# Reshaping a minibinder against ureidoglycolate lyase

The target was ureidoglycolate lyase from Moorella thermoacetica.

Target sequence: MIMKKIKVKPLNRDGFKMYGQIIELPSTTSDTDDGTLRWWGKVAGLPADGPVGVGIMQVQRRNFLVTKMEYHVKTAEMIIPLQGSSILTVGYSAGNKSEPEEAGAFFFPPGQAVVLNKGVLHWLPFPLQETAVFAVVFRAGTPADDMHFCELERNSGYVFMLEL

Starting binder: MSFSDFSEKEREFLRKLAAKDADKLQIILSLLKTYPGDEEIRELVKEEVVEMLGGEEGENAAEFLLKNAEAFSQMSSAAEFVEEVINS

A model of the two together, with the target as the first chain:
Amino acid sequence: MIMKKIKVKPLNRDGFKMYGQIIELPSTTSDTDDGTLRWWGKVAGLPADGPVGVGIMQVQRRNFLVTKMEYHVKTAEMIIPLQGSSILTVGYSAGNKSEPEEAGAFFFPPGQAVVLNKGVLHWLPFPLQETAVFAVVFRAGTPADDMHFCELERNSGYVFMLEL
Amino acid sequence: MSFSDFSEKEREFLRKLAAKDADKLQIILSLLKTYPGDEEIRELVKEEVVEMLGGEEGENAAEFLLKNAEAFSQMSSAAEFVEEVINS
Repeated sequence: MIMKKIKVKPLNRDGFKMYGQIIELPSTTSDTDDGTLRWWGKVAGLPADGPVGVGIMQVQRRNFLVTKMEYHVKTAEMIIPLQGSSILTVGYSAGNKSEPEEAGAFFFPPGQAVVLNKGVLHWLPFPLQETAVFAVVFRAGTPADDMHFCELERNSGYVFMLEL
Repeated sequence: MSFSDFSEKEREFLRKLAAKDADKLQIILSLLKTYPGDEEIRELVKEEVVEMLGGEEGENAAEFLLKNAEAFSQMSSAAEFVEEVINS
């Protein structure tokens, strides 16, 4: 098995900008601050061409090997860690999705969430504990009509190995 | 808590870890901040710190971090703490 190592980085805007948006408590002045509530109304957006659904995924800890990835051509995808820390693996390709032209791995704890741009390659997060739980928010029809896979190992003869 | 609250030997461990890999130190401290008593996290931290510095030095640095996990759980931000270490 040929392994390409990807170094895990803290999730940050510069490192994630080609993949999507980050949702986290902003350091900027809030739109509202009345002593009890601080409100930021425009942290991120989820474009959707129809009704939006919410799913829950509970993921078991496993070896940090990425042998395939998925993407949604017409769907932006919000992923919100609810419990446990993990590694989120993403990839970018301008056209050919047989393998990513760029790839990244990010530390993904509760308190940070993302919106993946349409077409961004990604994979099931890798928990750092026995399990992790995520909310997944995207167009309700996506599981039926917008699921695409990149069989990385089969297509390219290598896998990613995620390294803390 | 702050970087200056640690002894000179303890601060030296933090400087060596940050010099080796500041991003990885930030991740380690974020984990200890959130899960100071979690045995899976503590074992992960030990393994990663030993890998960073190697040998007895790595073992001692890991022991330092794990012994002070509760202190790290009181810091406001792992990112800001690591920045303080880098700038020391």

Nothing was measured in a lab: every structure and outcome here was a computer prediction.

## Helices 2 and 3 and their neighbouring loops

Trial 1 made the changes Asp21→Met + Glu40→Phe + Leu44→His in the starting binder, and they greatly impaired predicted binding. Asp21 had formed a salt bridge with target Lys7, Glu40 had hydrogen-bonded to the backbone of target Glu130, and Leu44 had rested against target Leu128 and Leu164. The variant could not be placed reliably, and no single change could be blamed. The starting binder remained the parent sequence, the best design so far and the basis for the next trial.

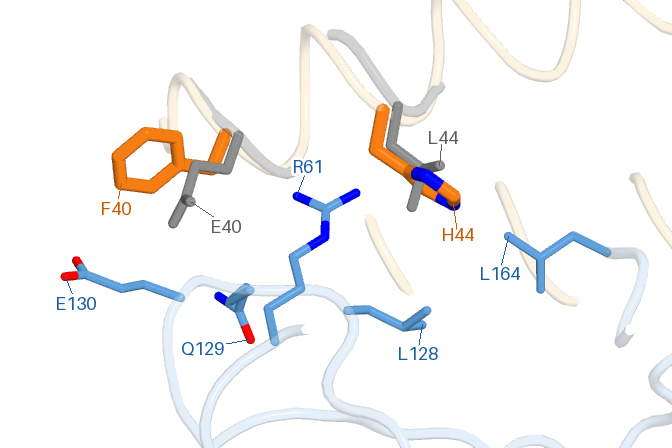
Glu40→Phe + Leu44→His laid onto the parent's pose, with old side chains gray, new ones orange, and target residues, including Leu128, Glu130 and Leu164, blue. Only one of the repeated predictions is pictured each time, with dashes for its possible hydrogen bonds; the discussion ignores those that don't recur across predictions.

Should Asp21→Glu + Gln26→His + Ile27→Val be adopted, trial 2 predicted, the target would be held far more weakly. Glu21 kept the salt bridge and His26 still met target Pro10. Val27, one carbon smaller than isoleucine, retained target Pro10 and Phe107 but lost Val8 and Lys9, making it the likeliest cause.

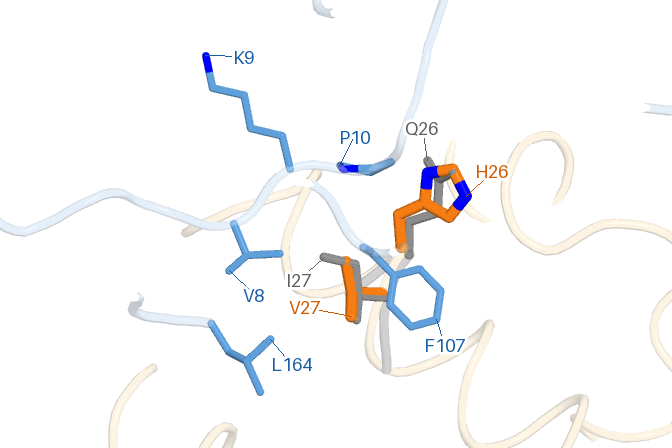
Ile27→Val + Gln26→His beside target Val8, Lys9, Pro10 and Phe107.

In trial 3, the computed outcome of Tyr35→Asp for engagement of the target was an improvement. The loop tyrosine had hydrogen-bonded to target Ser85 and leaned on Gln129, which the aspartate only grazed. Binder Thr34 gained contact with target Pro110, while binder Leu31 lost target Leu128. Removing the bulky ring may have let helix 2 settle differently, although the contacts alone did not explain the gain. Asp35 joined the parent sequence.

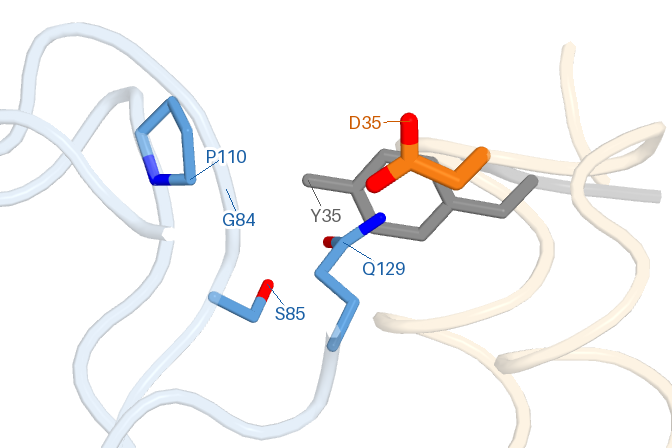
Tyr35→Asp beside target Ser85, Pro110 and Gln129.

With Ser30→Gly + Asp38→Asn + Glu57→Asp in trial 4, the modelled association seemed to improve. Gly30 in helix 2 gave up most of serine's contact with target Phe107, loop residue 38 lost its hydrogen bond to target Gln129, and position 57 in helix 4 had no lasting contact either way. However, binder Leu31 and Ile41 both gained packing against target Leu128. A smaller residue at 30 perhaps let these nonpolar groups approach, but no change was tested alone. All three entered the parent sequence.

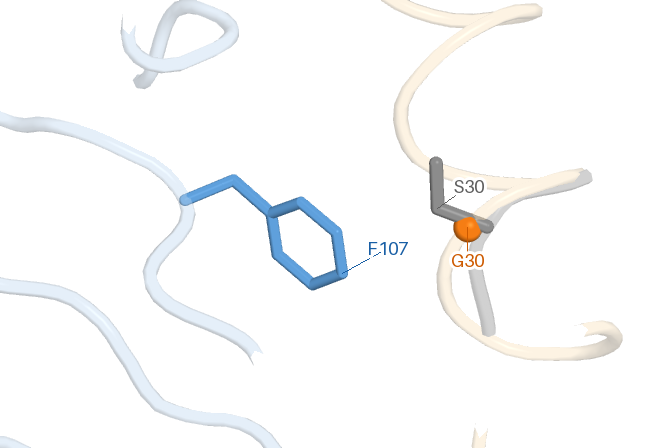
Ser30→Gly beside target Phe107.

## The surface around target Phe107 and Leu128

Trial 5 looked at Gly30→Gln + Ile41→Leu + Ile86→Lys, which impaired predicted binding and was dropped. Gln30 reached target Phe107, Leu41 in helix 3 kept target Leu128 and Gln129, and position 86 in helix 5 stayed out of steady contact. Binder Thr34 lost target Pro110, so the longer side chain at 30 may have propped the helix away.

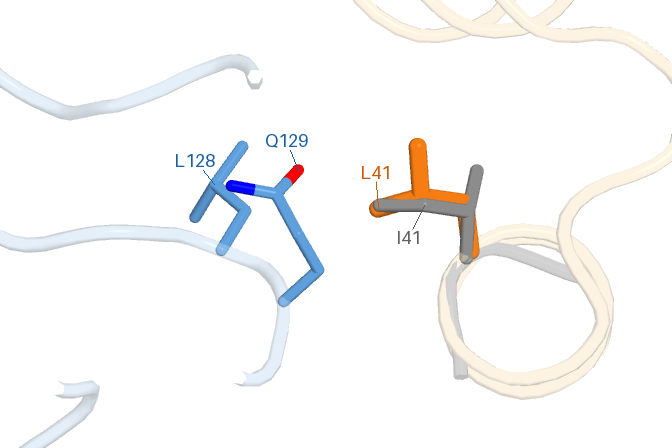
Ile41→Leu beside target Leu128 and Gln129.

Had Leu31→Asp + Thr34→Ser + Leu44→Arg been adopted from trial 6, the expected hold on the target would have been much weaker. No dependable binding arrangement emerged. Leu31 had covered target Phe107 and Leu128, Thr34 had met target Pro110, and Leu44 had covered target Leu128 and Leu164. Burying charges against nonpolar surface is costly, which plausibly contributed.

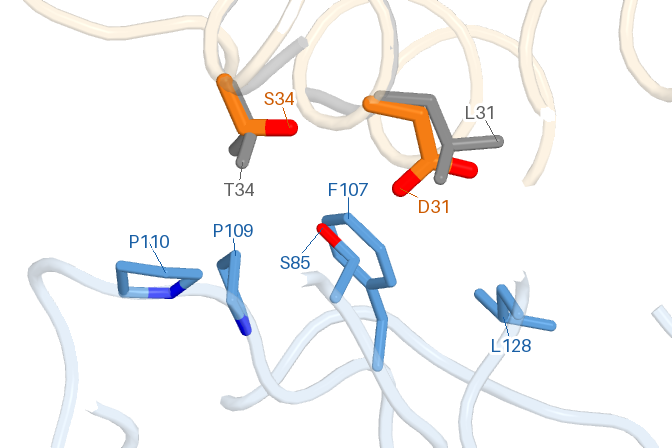
Leu31→Asp + Thr34→Ser laid onto the parent's pose near target Phe107, Pro110 and Leu128.

The predicted result of Gln26→Lys + Leu31→Ile + Glu40→Val in trial 7 was a loss. Lys26 and Ile31 kept their predecessors' partners. Val40 reached target Arg61 and removed a close approach of like charges with target Glu130, but gave up the hydrogen bond to that residue's backbone. Binder Thr34 and Asn38 gained hydrogen bonds to target Ser85 and Glu130, respectively. These apparently favourable trades left the loss unexplained, and the parent sequence stood.

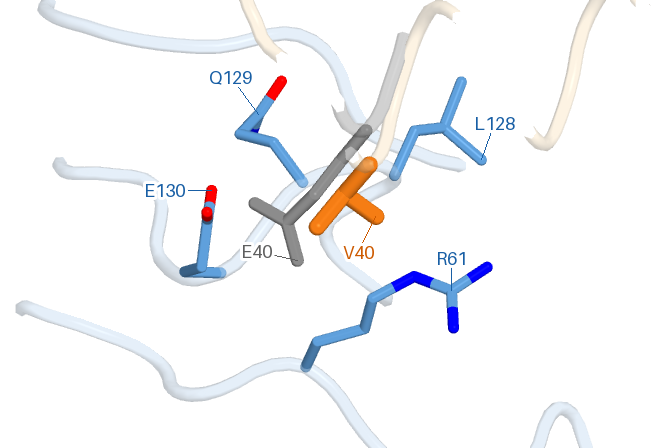
Glu40→Val beside target Arg61, Gln129 and Glu130.

## Target Lys7 to Pro10 and the adjoining surface

With Ile27→Lys in trial 8, the computed association seemed to deteriorate sharply, and the binder's position became uncertain. From helix 2, Ile27 had nestled among target Val8, Lys9, Pro10 and Phe107. This largely nonpolar site probably could not compensate a charged amine for the water it would shed.

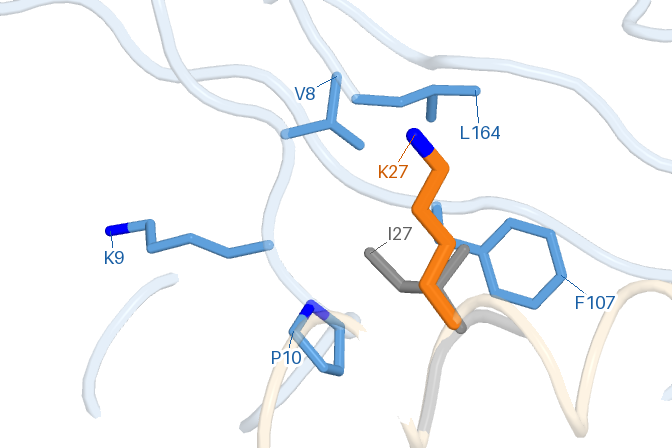
Ile27→Lys laid onto the parent's pose among target Val8, Lys9, Pro10 and Phe107.

Trial 9 examined Asp21→Arg + Asp23→Gln + Lys24→Leu, which weakened modelled binding. Arg21 replaced the loop's salt bridge to target Lys7 with a like charge, though it hydrogen-bonded to the backbone of target Leu164. Leu24 lost lysine's bond to that backbone, along with its own unfavourable charge near target Lys7, while Gln23 still touched target Pro10. The charge reversal at 21 was a plausible but unisolated cause.

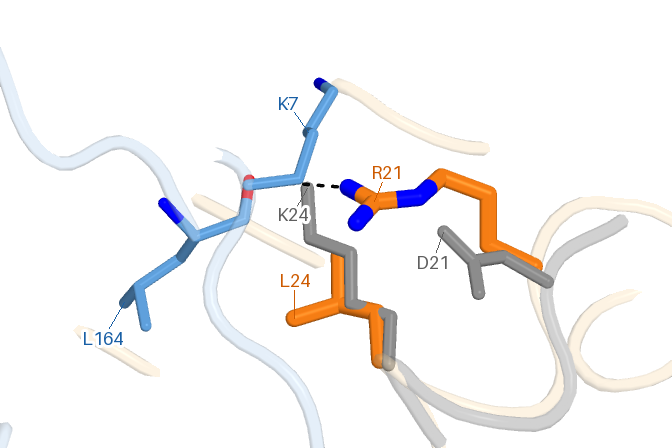
Asp21→Arg + Lys24→Leu beside target Lys7 and Leu164.

Should Ile27→Arg be adopted, trial 10 predicted, the target would be held far more loosely. The complex could not be modelled with confidence. Like lysine, arginine was presumably too long and too polar for the space between target Val8, Pro10 and Phe107.

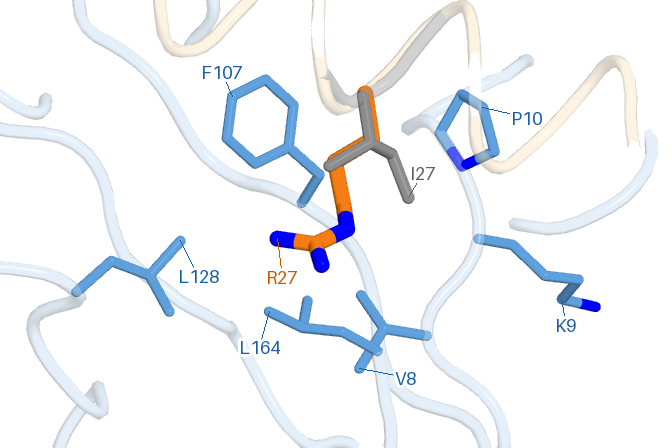
Ile27→Arg laid onto the parent's pose among target Val8, Pro10 and Phe107.

In trial 11, the outcome of Asp21→Arg + Leu31→Ser + Leu44→Ile for predicted engagement was a large loss. Arg21 again set a positive charge beside target Lys7. Ser31 merely brushed target Phe107 and Leu128, where leucine had packed, and Ile44 kept target Leu128 but lost Leu164. Repulsion and thinner hydrophobic cover may have acted together.

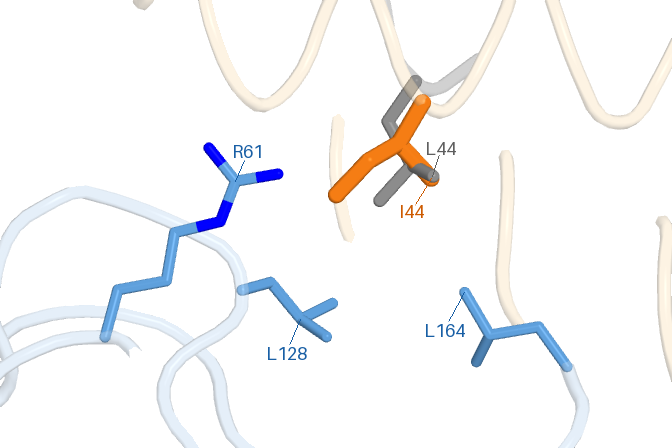
Leu44→Ile beside target Arg61, Leu128 and Leu164.

With Gln26→Ala + Gly30→Ser + Asn38→Asp in trial 12, the modelled association seemed to deteriorate. Ala26 scarcely reached target Pro10. The two reversions restored contact with target Phe107 and the hydrogen bond to target Gln129, yet binder Leu31 and Ile41 both lost target Leu128. This mirrored trial 4 and suggested that covering that leucine mattered more than the restored contacts.

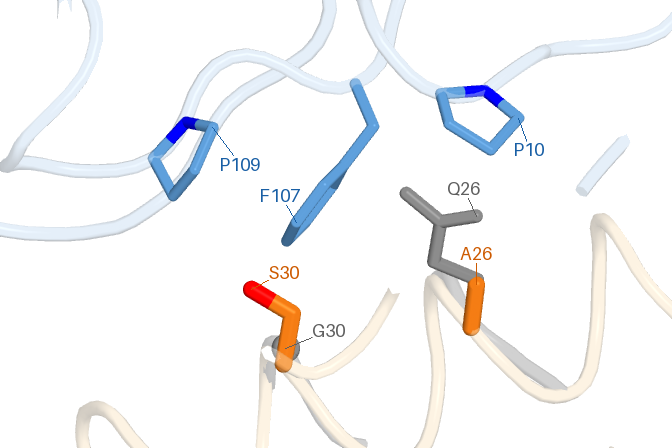
Gly30→Ser + Gln26→Ala beside target Pro10, Phe107 and Pro109.

Trial 13 turned to Ile27→Leu, which severely impaired predicted binding. Leucine kept target Val8 and Phe107 but lost Lys9 and Pro10. Packing also disappeared between binder Lys24 and target Leu164, and between binder Ile41 and target Gln129. Since leucine and isoleucine are equally large and similarly nonpolar, the site appeared to discriminate by where the side chain branched.

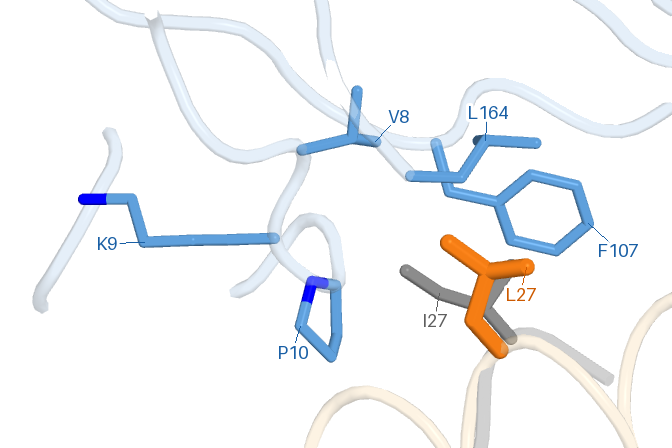
Ile27→Leu beside target Val8, Lys9, Pro10 and Phe107.

## Along the binding faces of the two helices

Had Leu44→Val been adopted from trial 14, the target would have been held about equally tightly, according to the prediction. Leucine in helix 3 had packed against target Leu128 and Leu164, whereas valine only skimmed them and target Arg61. Close packing from position 44 therefore looked dispensable. With nothing gained, the parent sequence kept Leu44.

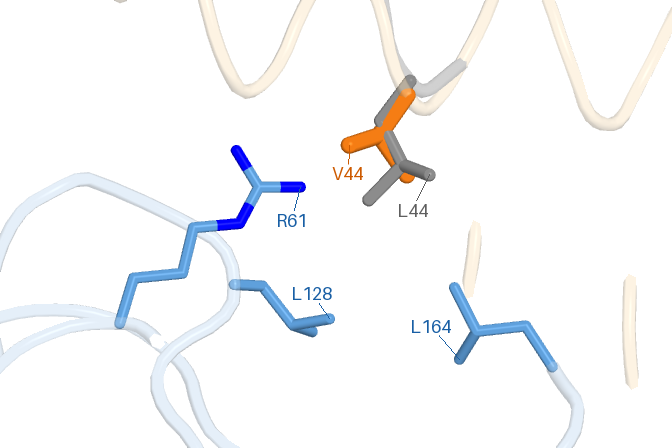
Leu44→Val beside target Arg61, Leu128 and Leu164.

The computed outcome of Gly30→Arg + Leu31→Met + Glu48→Arg in trial 15 was a steep loss of engagement. Arg30 lay against target Phe107 and hydrogen-bonded to target Gln112, Met31 kept leucine's partners, and Arg48 in helix 3 added a bond to the backbone of target Leu164. However, binder Lys24 stopped packing against target Leu164, and binder Ile41 left target Gln129. The added bulk may have disturbed the overall fit despite the new bonds.

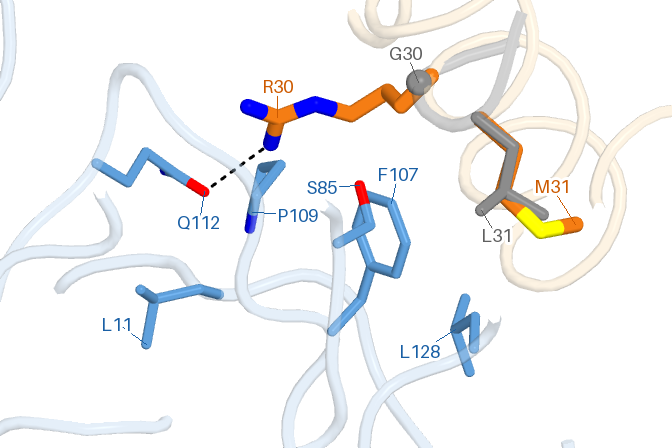
Leu31→Met + Gly30→Arg beside target Phe107, Gln112 and Leu128.

With Ile27→Thr in trial 16, the predicted association seemed to worsen greatly, leaving no trustworthy placement. Threonine branches as isoleucine does, but is shorter and carries a hydroxyl. Branching alone was apparently insufficient for the site around target Val8, Pro10 and Phe107.

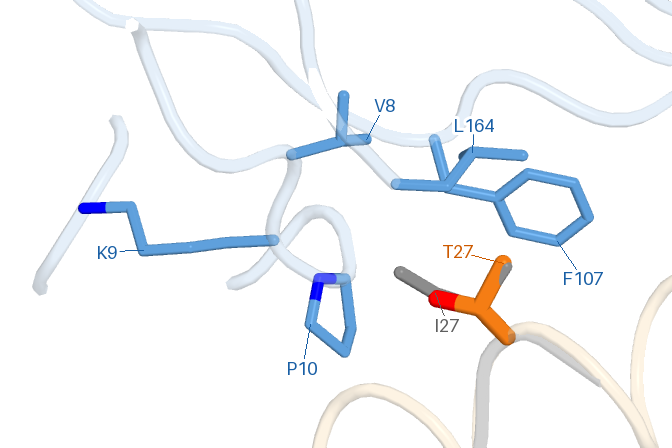
Ile27→Thr laid onto the parent's pose among target Val8, Pro10 and Phe107.

Trial 17 looked at Thr34→Leu, which strongly impaired computed binding. Threonine in helix 2 had touched target Pro110. The variant docked differently, with Leu34 against target Val8, Lys9, Pro10 and Phe107, the site previously occupied by binder Ile27. The new hydrophobic side chain may have encouraged a competing, poorer arrangement.

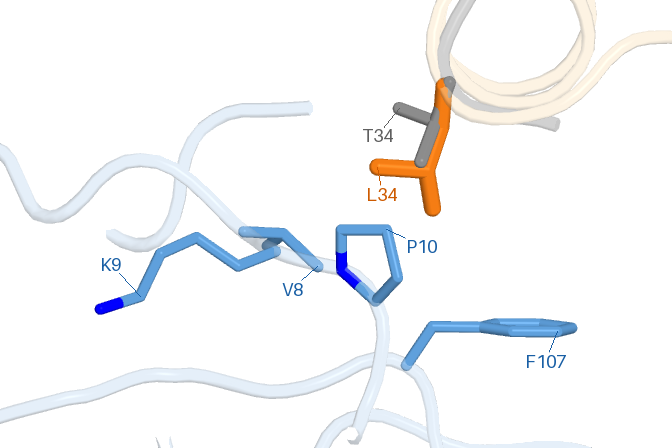
Thr34→Leu near target Val8, Lys9, Pro10 and Phe107, with the parent laid onto the new pose.

Should Asp23→Met + Ile27→Arg + Glu40→Pro be adopted, trial 18 predicted, the target would be held much more weakly. No reliable complex emerged. Asp23 had touched target Pro10, and Pro40 could neither supply glutamate's hydrogen bond to target Glu130 nor be assumed to suit helix 3. Arg27 had already caused a large loss alone, so the effects of its companions remained unknown.

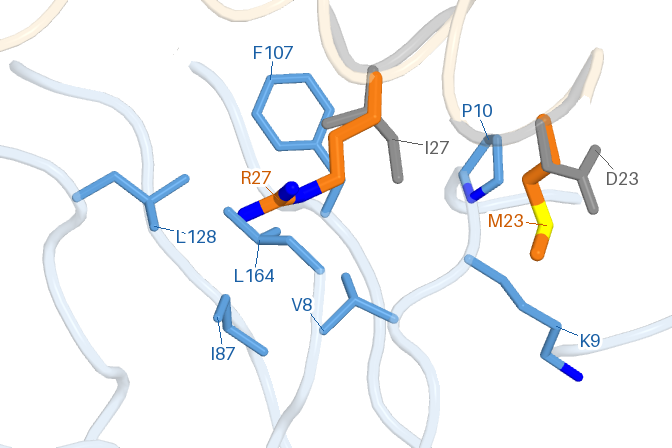
Ile27→Arg + Asp23→Met laid onto the parent's pose near target Val8, Pro10 and Phe107.

## The whole interface

The best design was the parent sequence from trial 4, carrying Ser30→Gly + Tyr35→Asp + Asp38→Asn + Glu57→Asp. Its predicted binding was far better than that of the starting binder, and its interface was modelled with confidence.

Final binder: MSFSDFSEKEREFLRKLAAKDADKLQIILGLLKTDPGNEEIRELVKEEVVEMLGGEDGENAAEFLLKNAEAFSQMSSAAEFVEEVINS

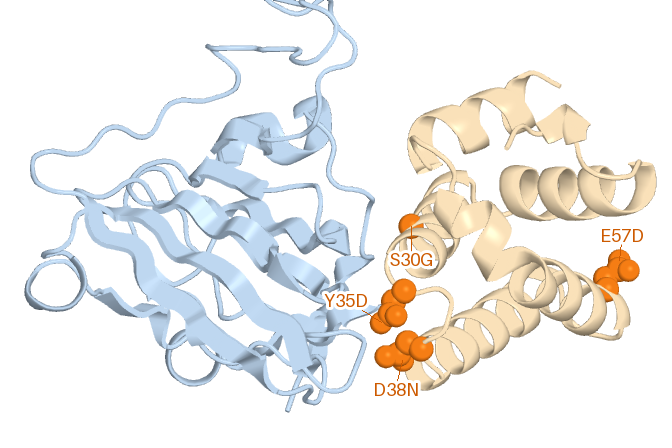
The final complex, with the target pale blue, the binder pale orange and side chains that differ from the start as orange spheres.

Above all, the predictions favoured isoleucine at binder position 27, fitted against target Val8, Lys9, Pro10 and Phe107. Leucine, threonine, lysine and arginine were each enough to cause a large loss there. Beside it, they favoured nonpolar binder Leu31 and Ile41 covering target Leu128, and Thr34 against target Pro110. Binder position 44 accepted either leucine or valine.

Among polar contacts, the best design kept an acidic residue at 21 opposite target Lys7, and hydrogen bonds from binder Lys24 and Glu40 to the target backbone at Leu164 and Glu130, respectively. Support for these, and for glycine at binder position 30, came only from combined changes, whereas the preference for aspartate over tyrosine at 35 was isolated.

The predictions argued against replacing the binder's central nonpolar residues with polar or charged ones, placing a positive charge at 21, adding bulk at 30, or putting leucine at 34. Extra hydrogen bonds were no guarantee of a gain: both predicted improvements gave one up, while nonpolar packing appeared elsewhere.